The starting design is a 121-residue nanobody that sits against a largely helical surface of its target, a CID domain-containing protein from flowering plants (Mesangiospermae). All structures and outcomes here are computed rather than measured, and real binding may differ.

Target sequence: MNKAKQVVETWDRQFHGSPREKRLAFLYLANDILQNSRRKGSEFVGEFWKVLPDALRDVIQNGDDFARNAALRLICIE

Starting nanobody: QVQLQESGGGLVQPGGSLRLSCAASGFNSDDSVFSWVRQAPGEGREWVSSILWGNGATWYADSVKGRFTIARDNVKNTLYLLMDSLKSDDTAVYYCAKRRFMSLNPDDVYWGQGTQVTVSS

Folding the sequences together gives this model.
């Protein structure tokens, strides 16, 4: 089993098990993992594509204004 | 060189429909996120919708959900925004933007020149 799949599956499980106010921190963790790994043609990008769209949607739809704006910055704006 | 050119804007009556297009060139990454962002006169920019190019995942602002559809055509390298049930509040210049997914580097953001949508009775 490759390391990226294992890490991302663990991330996804813990994201969904976390209280809503902590879910933005998981998005920043995913961003840090992706930034640190992109240089190497990372398997992390492919694995995070499977889970991040739904996680981003959850924070954008259900987070407070701070969390929503922070999540939008990870997709496109600013 | 990434180039983005919007088209398809115009004048339409409330309840009407428009399809915006954004011709994109010079990108070669499946992890590109394309977005529609609009700006009404005297207002700040408002995010409308985004799509992840590689797998087609989409996101919508609450203000447009159920009325607008973002789509892409991989063959034509064209981004679309299908707008239905238009309201006067939708009047704005609509911009196409491109960024790398999960990047905060401002040098990774590219914008088109905009296309005007006017909803007026």
């Amino acid at each position: 089993m490759n390391k990226a799949k294992q890490v991302v599956e663990t991330w996804d499980r813990q994201f969904h098990g976390s209280p809503r106010e902590k879910r933005l921190a998981f998005l920043y963790l995913a961003n840090d993992i992706l930034q640190n790994s992109r240089r190497k043609g990372s398997e992390f990008v492919g694995e995070f594509w499977k889970v991040l769209p739904d996680a981003l949607r959850d924070v954008i739809q259900n987070g407070d204004d701070f969390a929503r704006n922070a999540a939008l910055r990870l997709i496109c704006i600013e | 060189q990434v180039q983005l050119q919007e088209s398809g804007g115009g004048l339409v009556q409330p309840g009407g429909s428009l399809r915006l297009s954004c011709a994109a060139s010079g990108f070669n990454s499946d992890d590109s996120v394309f977005s529609w962002v609009r700006q009404a006169p005297g207002e700040g920019r408002e995010w409308v919708s985004s799509i992840l190019w590689g797998n087609g995942a989409t996101w919508y602002a609450d203000s447009v959900k159920g009325r607008f559809t973002i789509a892409r055509d991989n063959v034509k390298n064209t981004l679309y925004l299908l707008m239905d049930s238009l309201k006067s509040d939708d009047t704005a210049v609509y911009y196409c933007a491109k960024r790398r997914f999960m990047s905060l580097n401002p040098d990774d953001v590219y914008w088109g020149q905009g296309t005007q949508v006017t909803v007026s009775s």

Numbering runs sequentially along each chain rather than by an antibody scheme, and residues are the binder's unless marked as the target's. CDR3 supplies a hydrophobic core: F101 lies against target W49, L52 and L56, while M102 reaches target N31, L34 and L74 and pairs its backbone with the last of these. In CDR2, W59 covers target P53, L56, R57 and I75. R99 hydrogen-bonds to the backbone near the target's C-terminal tail, and D31 in CDR1 forms a salt bridge with target R38.

The first variant modifies the binder through D30S and S35G, and its predicted affinity holds steady. The smaller residues largely give up their contacts with target W49 and C76. Elsewhere, S50 gains a hydrogen bond to the backbone of target I75 and D62 a salt bridge with target R68, which may offset the losses. The starting design is kept.

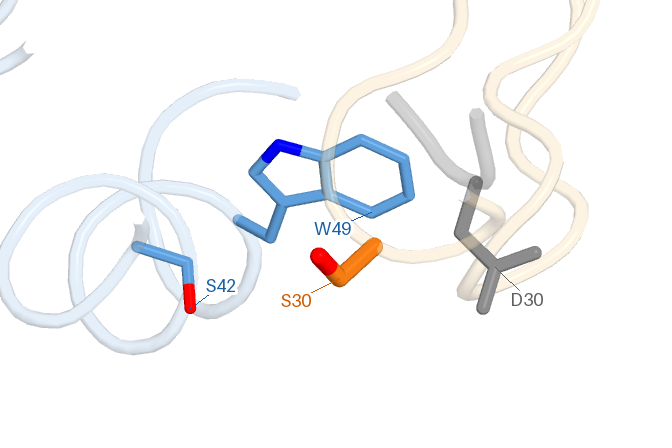
D30S beside target S42 and W49, with the old side chain gray, the new one orange and the target's residues blue. Only one of the repeated predictions is pictured each time, with dashes for its possible hydrogen bonds; the text goes by what most predictions agree on, which may be fewer bonds.

As for V33Y with S50I, the binder is predicted to end up binding far worse. V33 rests on target I75 in the starting design, and S50 grazes target I75 and C76. Larger side chains may crowd this spot, but the variant cannot be placed reliably enough to tell.

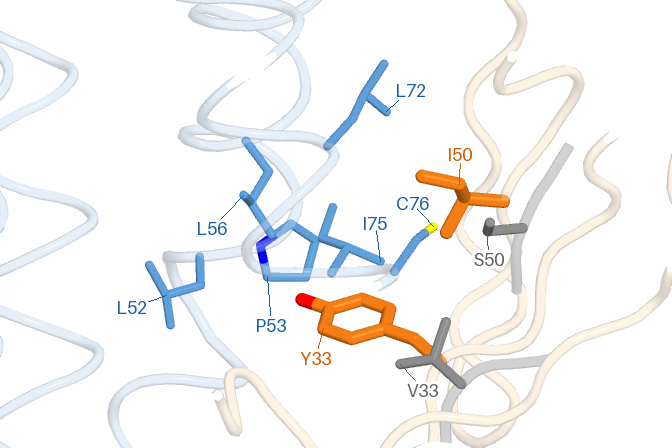
V33Y and S50I near target L56, L72, I75 and C76.

V33A, F101H and L104H likely make a much looser binder than the starting design. The original side chains all meet hydrophobic target residues: I75 for V33, W49, L52 and L56 for F101, and L74 for L104. No dependable binding arrangement emerges, plausibly because a small alanine and polar histidines cover this surface poorly.

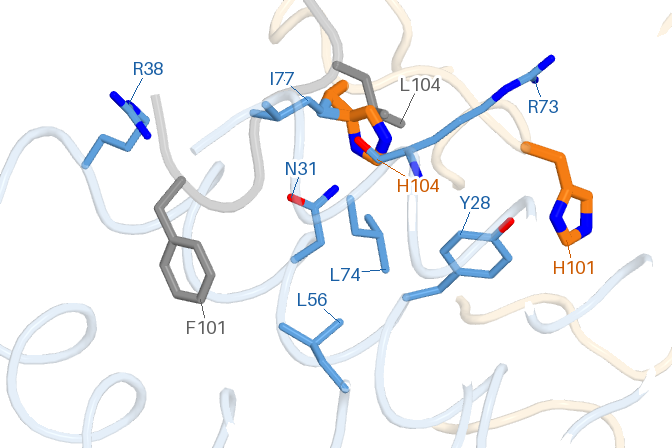
L104H and F101H among target R38, L56, R73 and L74.

Through A57Y, R100K and V109L, predicted affinity rises. Where A57 meets only target P53, the tyrosine lies along target P53, D54 and R57 and hydrogen-bonds to each. A ring tipped with a hydroxyl suits such a mixed nonpolar and charged patch. L109 reaches target I77, while K100 stops leaning on target R38 but remains near its like charge. The tyrosine gains the most visible contacts, though its contribution is not isolated. All three substitutions are carried forward.

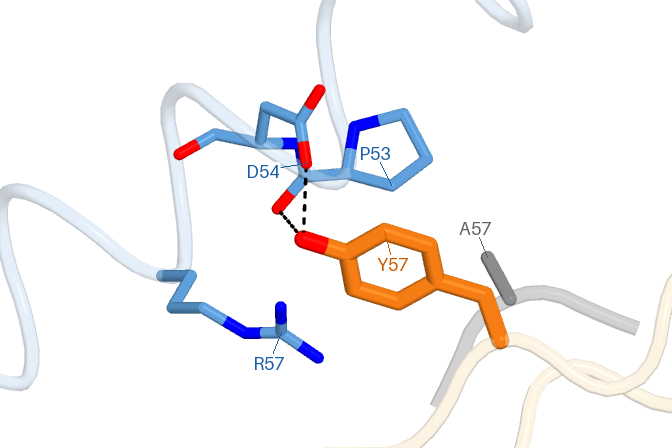
A57Y with target P53, D54 and R57.

With D30S, S35K and R99S, the binder is expected to bind worse than the best design so far. Position 30 stays marginal. K35 gains a hydrogen bond to the backbone of target I77, but S99 lacks arginine's bond to target C76, and V37 and W111 lose contact with target I77. A poorer fit around the target's tail is one possible explanation.

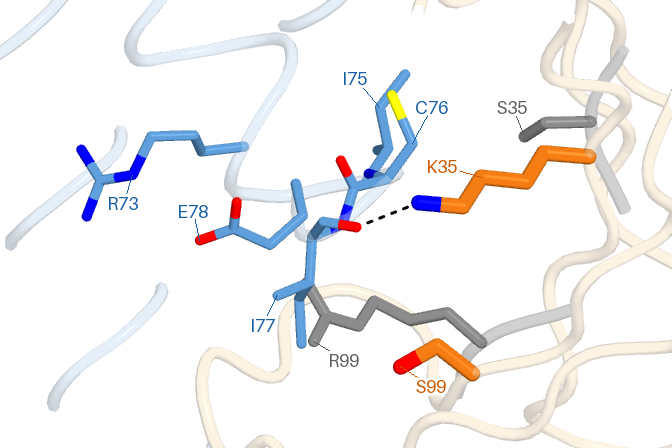
R99S and S35K near target I75, C76 and I77.

L52A, Y57S and K100P likely loosen binding greatly. A52 still touches target W49, and proline removes a positive charge near target R38. S57, however, keeps only a contact with target P53 and none of tyrosine's hydrogen bonds. That loss is a plausible cause, although proline may also constrain CDR3.

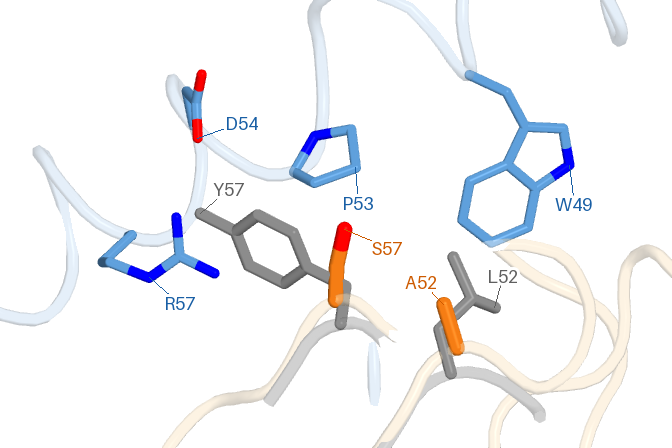
Y57S and L52A with target W49, P53, D54 and R57.

When the binder is modified through D31W, T58E and S103I, its computed affinity falls sharply. W31 spreads from target W49 onto target V45, F48 and L52, and I103 meets target R38. Meanwhile, position 58 loses its backbone hydrogen bond to target R57, and Y57 its bonds to the backbone of target P53 and D54. Extra hydrophobic contact apparently does not pay for disturbing CDR2.

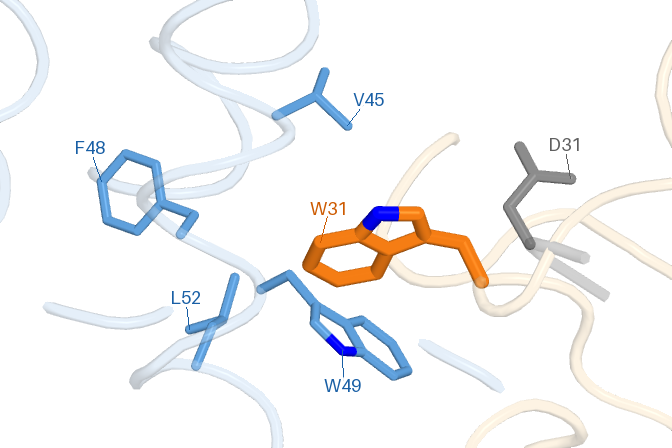
D31W with target V45, F48, W49 and L52.

As for M102D, S103E and L109V, modelled binding ends up far worse, and the complex is poorly defined. M102 normally nestles among target L34, L52 and L74, where a short, charged aspartate would be costly to bury. The variant also adds a charge at the lightly engaged position 103 and shortens the side chain that meets target I77, so the blame may be shared.

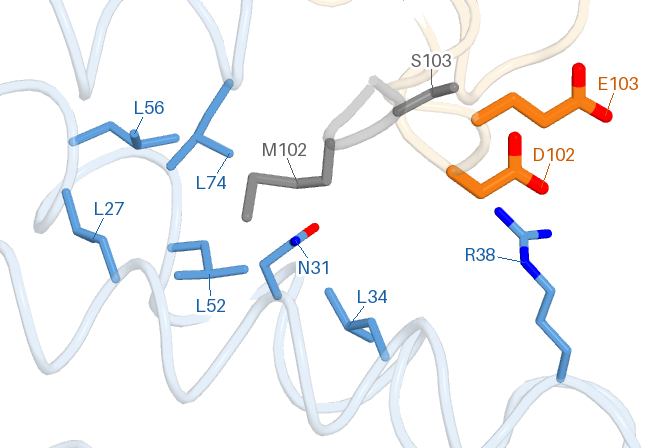
M102D and S103E laid onto the earlier design's pose, near target L34, R38, L52 and L74.

D31G, R99Y and F101S likely make a far looser binder, for which no reliable placement is found. They remove the side chain touching target W49, the arginine bonded to target C76, and the ring lying on target L52, P53, L56 and I75. Serine probably leaves much of that hydrophobic patch uncovered.

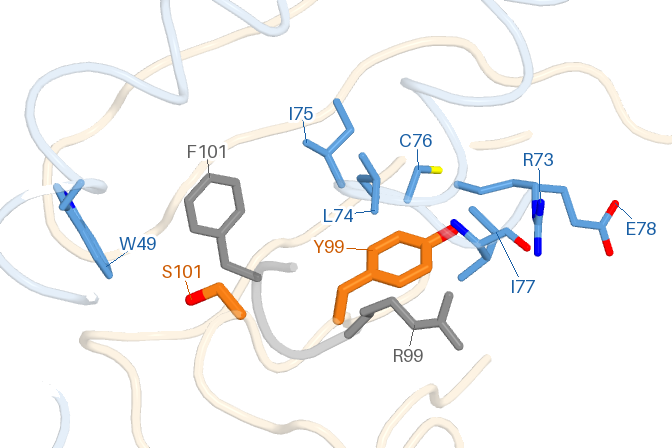
F101S and R99Y laid onto the earlier design's pose, near target W49, I75 and C76.

Through D30R and R99G, predicted affinity rises. R30 only brushes target W49, as the aspartate does, and glycine gives up the hydrogen bond to target C76. Neighbours trade partners: S35 and W47 now meet target I77, and L109 shifts to target C76. These contacts do not clearly explain the gain. This variant becomes the best design so far.

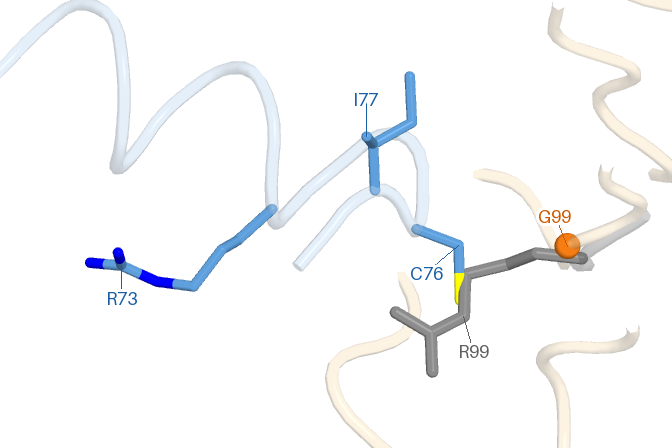
R99G with target R73, C76 and I77.

With D31L, G54S and S103D, the binder is expected to bind far worse, and its position on the target becomes uncertain. All three original residues touch the target only lightly, so lost contacts explain little. A change in loop shape is possible, since glycine allows backbone angles that serine disfavors.

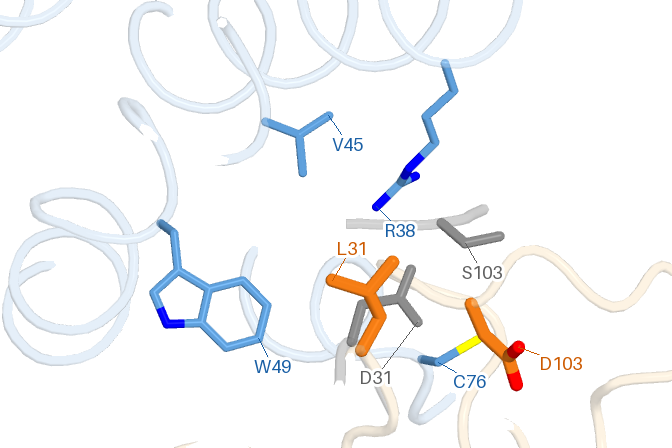
S103D and D31L laid onto the earlier design's pose, near target R38, V45, W49 and C76.

S35N, S103T and L104I likely make a looser binder than the best design so far. L104 lies against target R73 and L74, whereas isoleucine, which branches closer to the backbone, merely grazes target N31. N35 loses serine's contact with target I77, and T103 stays peripheral. The lost packing may outweigh a restored salt bridge between D31 and target R38.

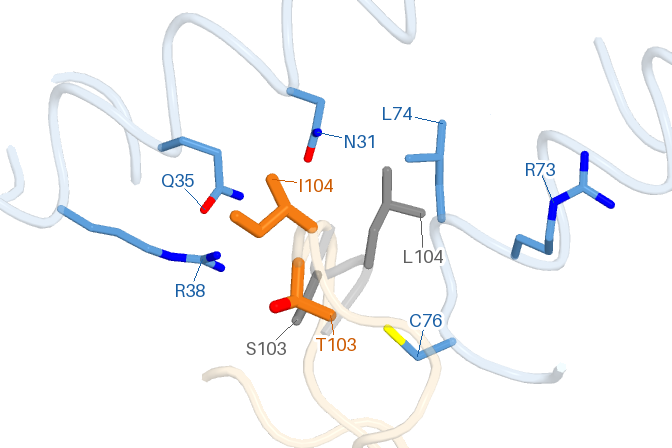
S103T and L104I among target N31, R38, R73 and L74.

The binder is next modified through G54Y, F101I and S103V, and its computed affinity drops steeply, leaving no trustworthy complex. G54 and S103 are at the fringe of the interface, while F101 is central. Isoleucine is hydrophobic too, but may not match the ring's reach across target L52, P53, L56 and I75.

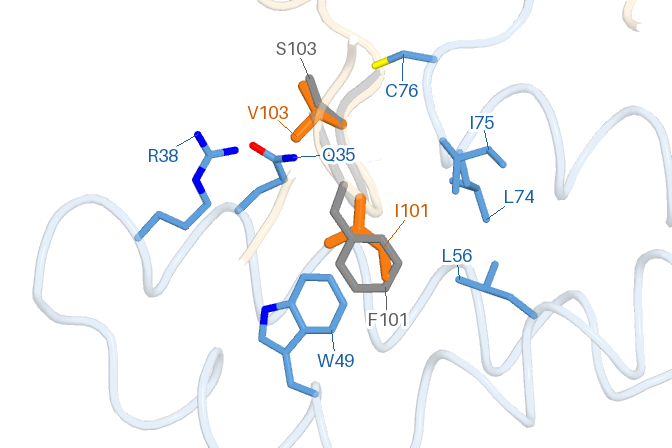
F101I and S103V near target R38, W49, L56 and I75.

As for W59L, F101D and M102W, predicted binding ends up far worse, with no settled arrangement. Three central residues change together. Leucine offers less surface to target P53, R57 and I75, aspartate brings charge to a hydrophobic patch, and rigid tryptophan may not fit where flexible methionine lies. Any of these could be responsible.

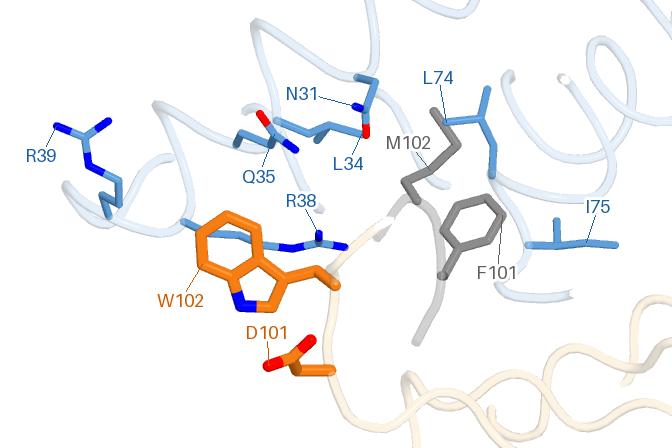
M102W and F101D laid onto the earlier design's pose, near target N31, L34, L74 and I75.

G99K and L109V likely make the binder neither tighter nor looser. Unlike glycine, lysine lies along target I75 and C76 and hydrogen-bonds to the backbone of target R73 and L74. Position 109 moves from target C76 to target I77, which S35 and W47 release, and F101 loses target P53. Gains and losses may cancel, and the variant is not adopted.

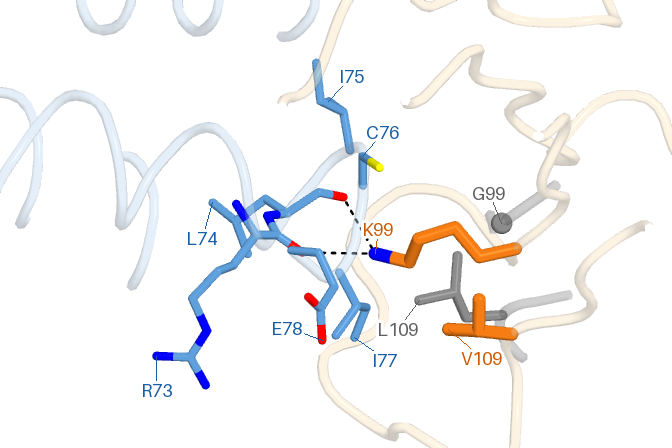
G99K and L109V along target R73 to E78.

Through D31I, Y57M and L109K, expected affinity falls a long way. Position 31 remains marginal, and K109 still meets target C76. The clearest change is at position 57, where methionine touches target P53 but loses target D54 and R57 and all of tyrosine's hydrogen bonds. Like the serine variant, this suggests that contact with the proline alone is a poor substitute.

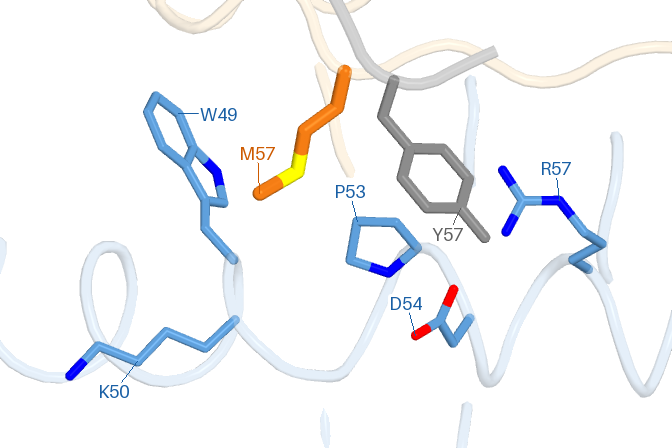
Y57M near target P53, D54 and R57.

With V33K, F101E and D108R, the binder is predicted to bind far worse and cannot be docked with confidence. V33 and D108 lightly touch target I75 and C76, respectively, and both become long, positive residues. Glutamate replaces the central ring. Burying charge against this nonpolar surface is probably unfavorable.

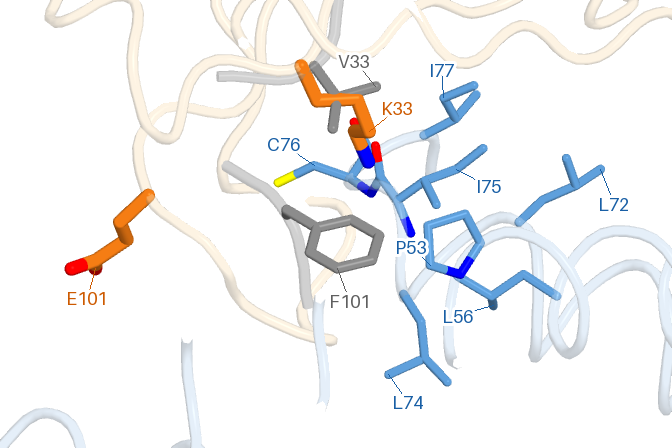
F101E and V33K laid onto the earlier design's pose, near target P53, L56 and I75.

L52A, G99K and N105D likely make a tighter binder. A52 keeps its contact with target W49, and D105 has no lasting partner. K99 stretches along target L74, I75 and C76 and hydrogen-bonds to the backbone of target R73, while the backbone of M102 gains a bond to target N31. Lysine plausibly suits the exposed carbonyls at this helix end. Yet it brings no net gain when paired with L109V, so keeping L109 or adding the other substitutions seems to matter. All three are carried forward.

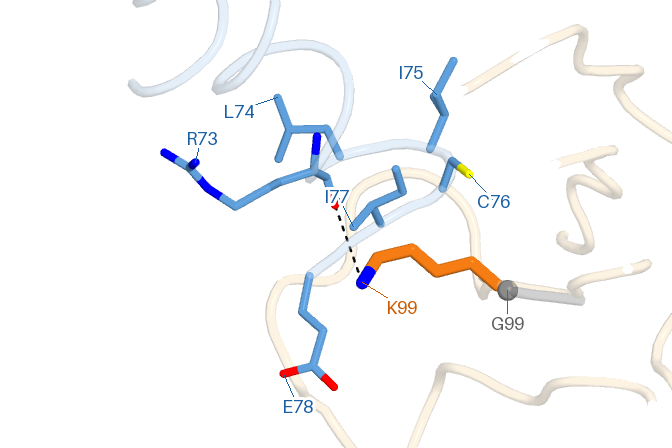
G99K with target R73, L74, I75 and C76.

Through K99M and M102V, modelled affinity falls sharply, and the binder has no well-defined placement. Methionine cannot supply lysine's side-chain hydrogen bonding at the helix end. Valine is probably too short to span target N31, L34, L52 and L74 as M102 does.

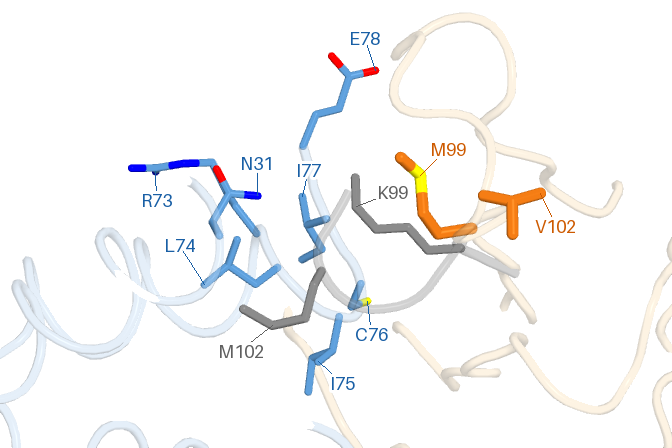
M102V and K99M near target N31, R73, L74 and C76.

The best design overall carries D30R, L52A, A57Y, R99K, R100K, N105D and V109L relative to the start. It is predicted to bind far better than the starting design, and its interface is modelled with confidence.

Final nanobody: QVQLQESGGGLVQPGGSLRLSCAASGFNSRDSVFSWVRQAPGEGREWVSSIAWGNGYTWYADSVKGRFTIARDNVKNTLYLLMDSLKSDDTAVYYCAKKKFMSLDPDDLYWGQGTQVTVSS

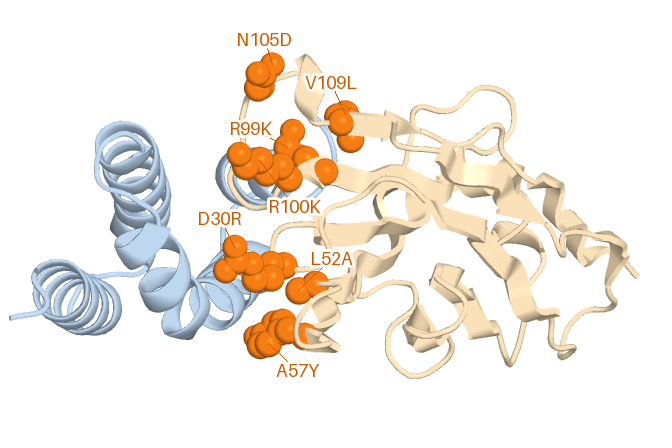
The whole final complex, with the target pale blue, the binder pale orange and the side chains that differ from the start as orange spheres.

For this target, the predictions favor a hydrophobic CDR3 core: an aromatic F101 over target W49, L52, L56 and I75, a long, flexible M102 among target N31, L34, L52 and L74, and L104 against target R73 and L74. In CDR2 they favor aromatic residues that also hydrogen-bond, with Y57 and W59 around target P53 and R57 and the T58 backbone bond intact. At the target's tail, K99 together with L109 fares well, although a positive residue at position 99 is not essential. A small side chain suffices at binder position 52.

The predictions disfavor variants that shrink, reshape or charge positions 101 and 102, replace Y57, or put bulk or charge at position 33. They also caution against adding peripheral contact at the expense of CDR2's hydrogen bonds. Because every variant combines substitutions, each of these preferences is an inference, best supported where several variants agree, as at positions 57, 101 and 102.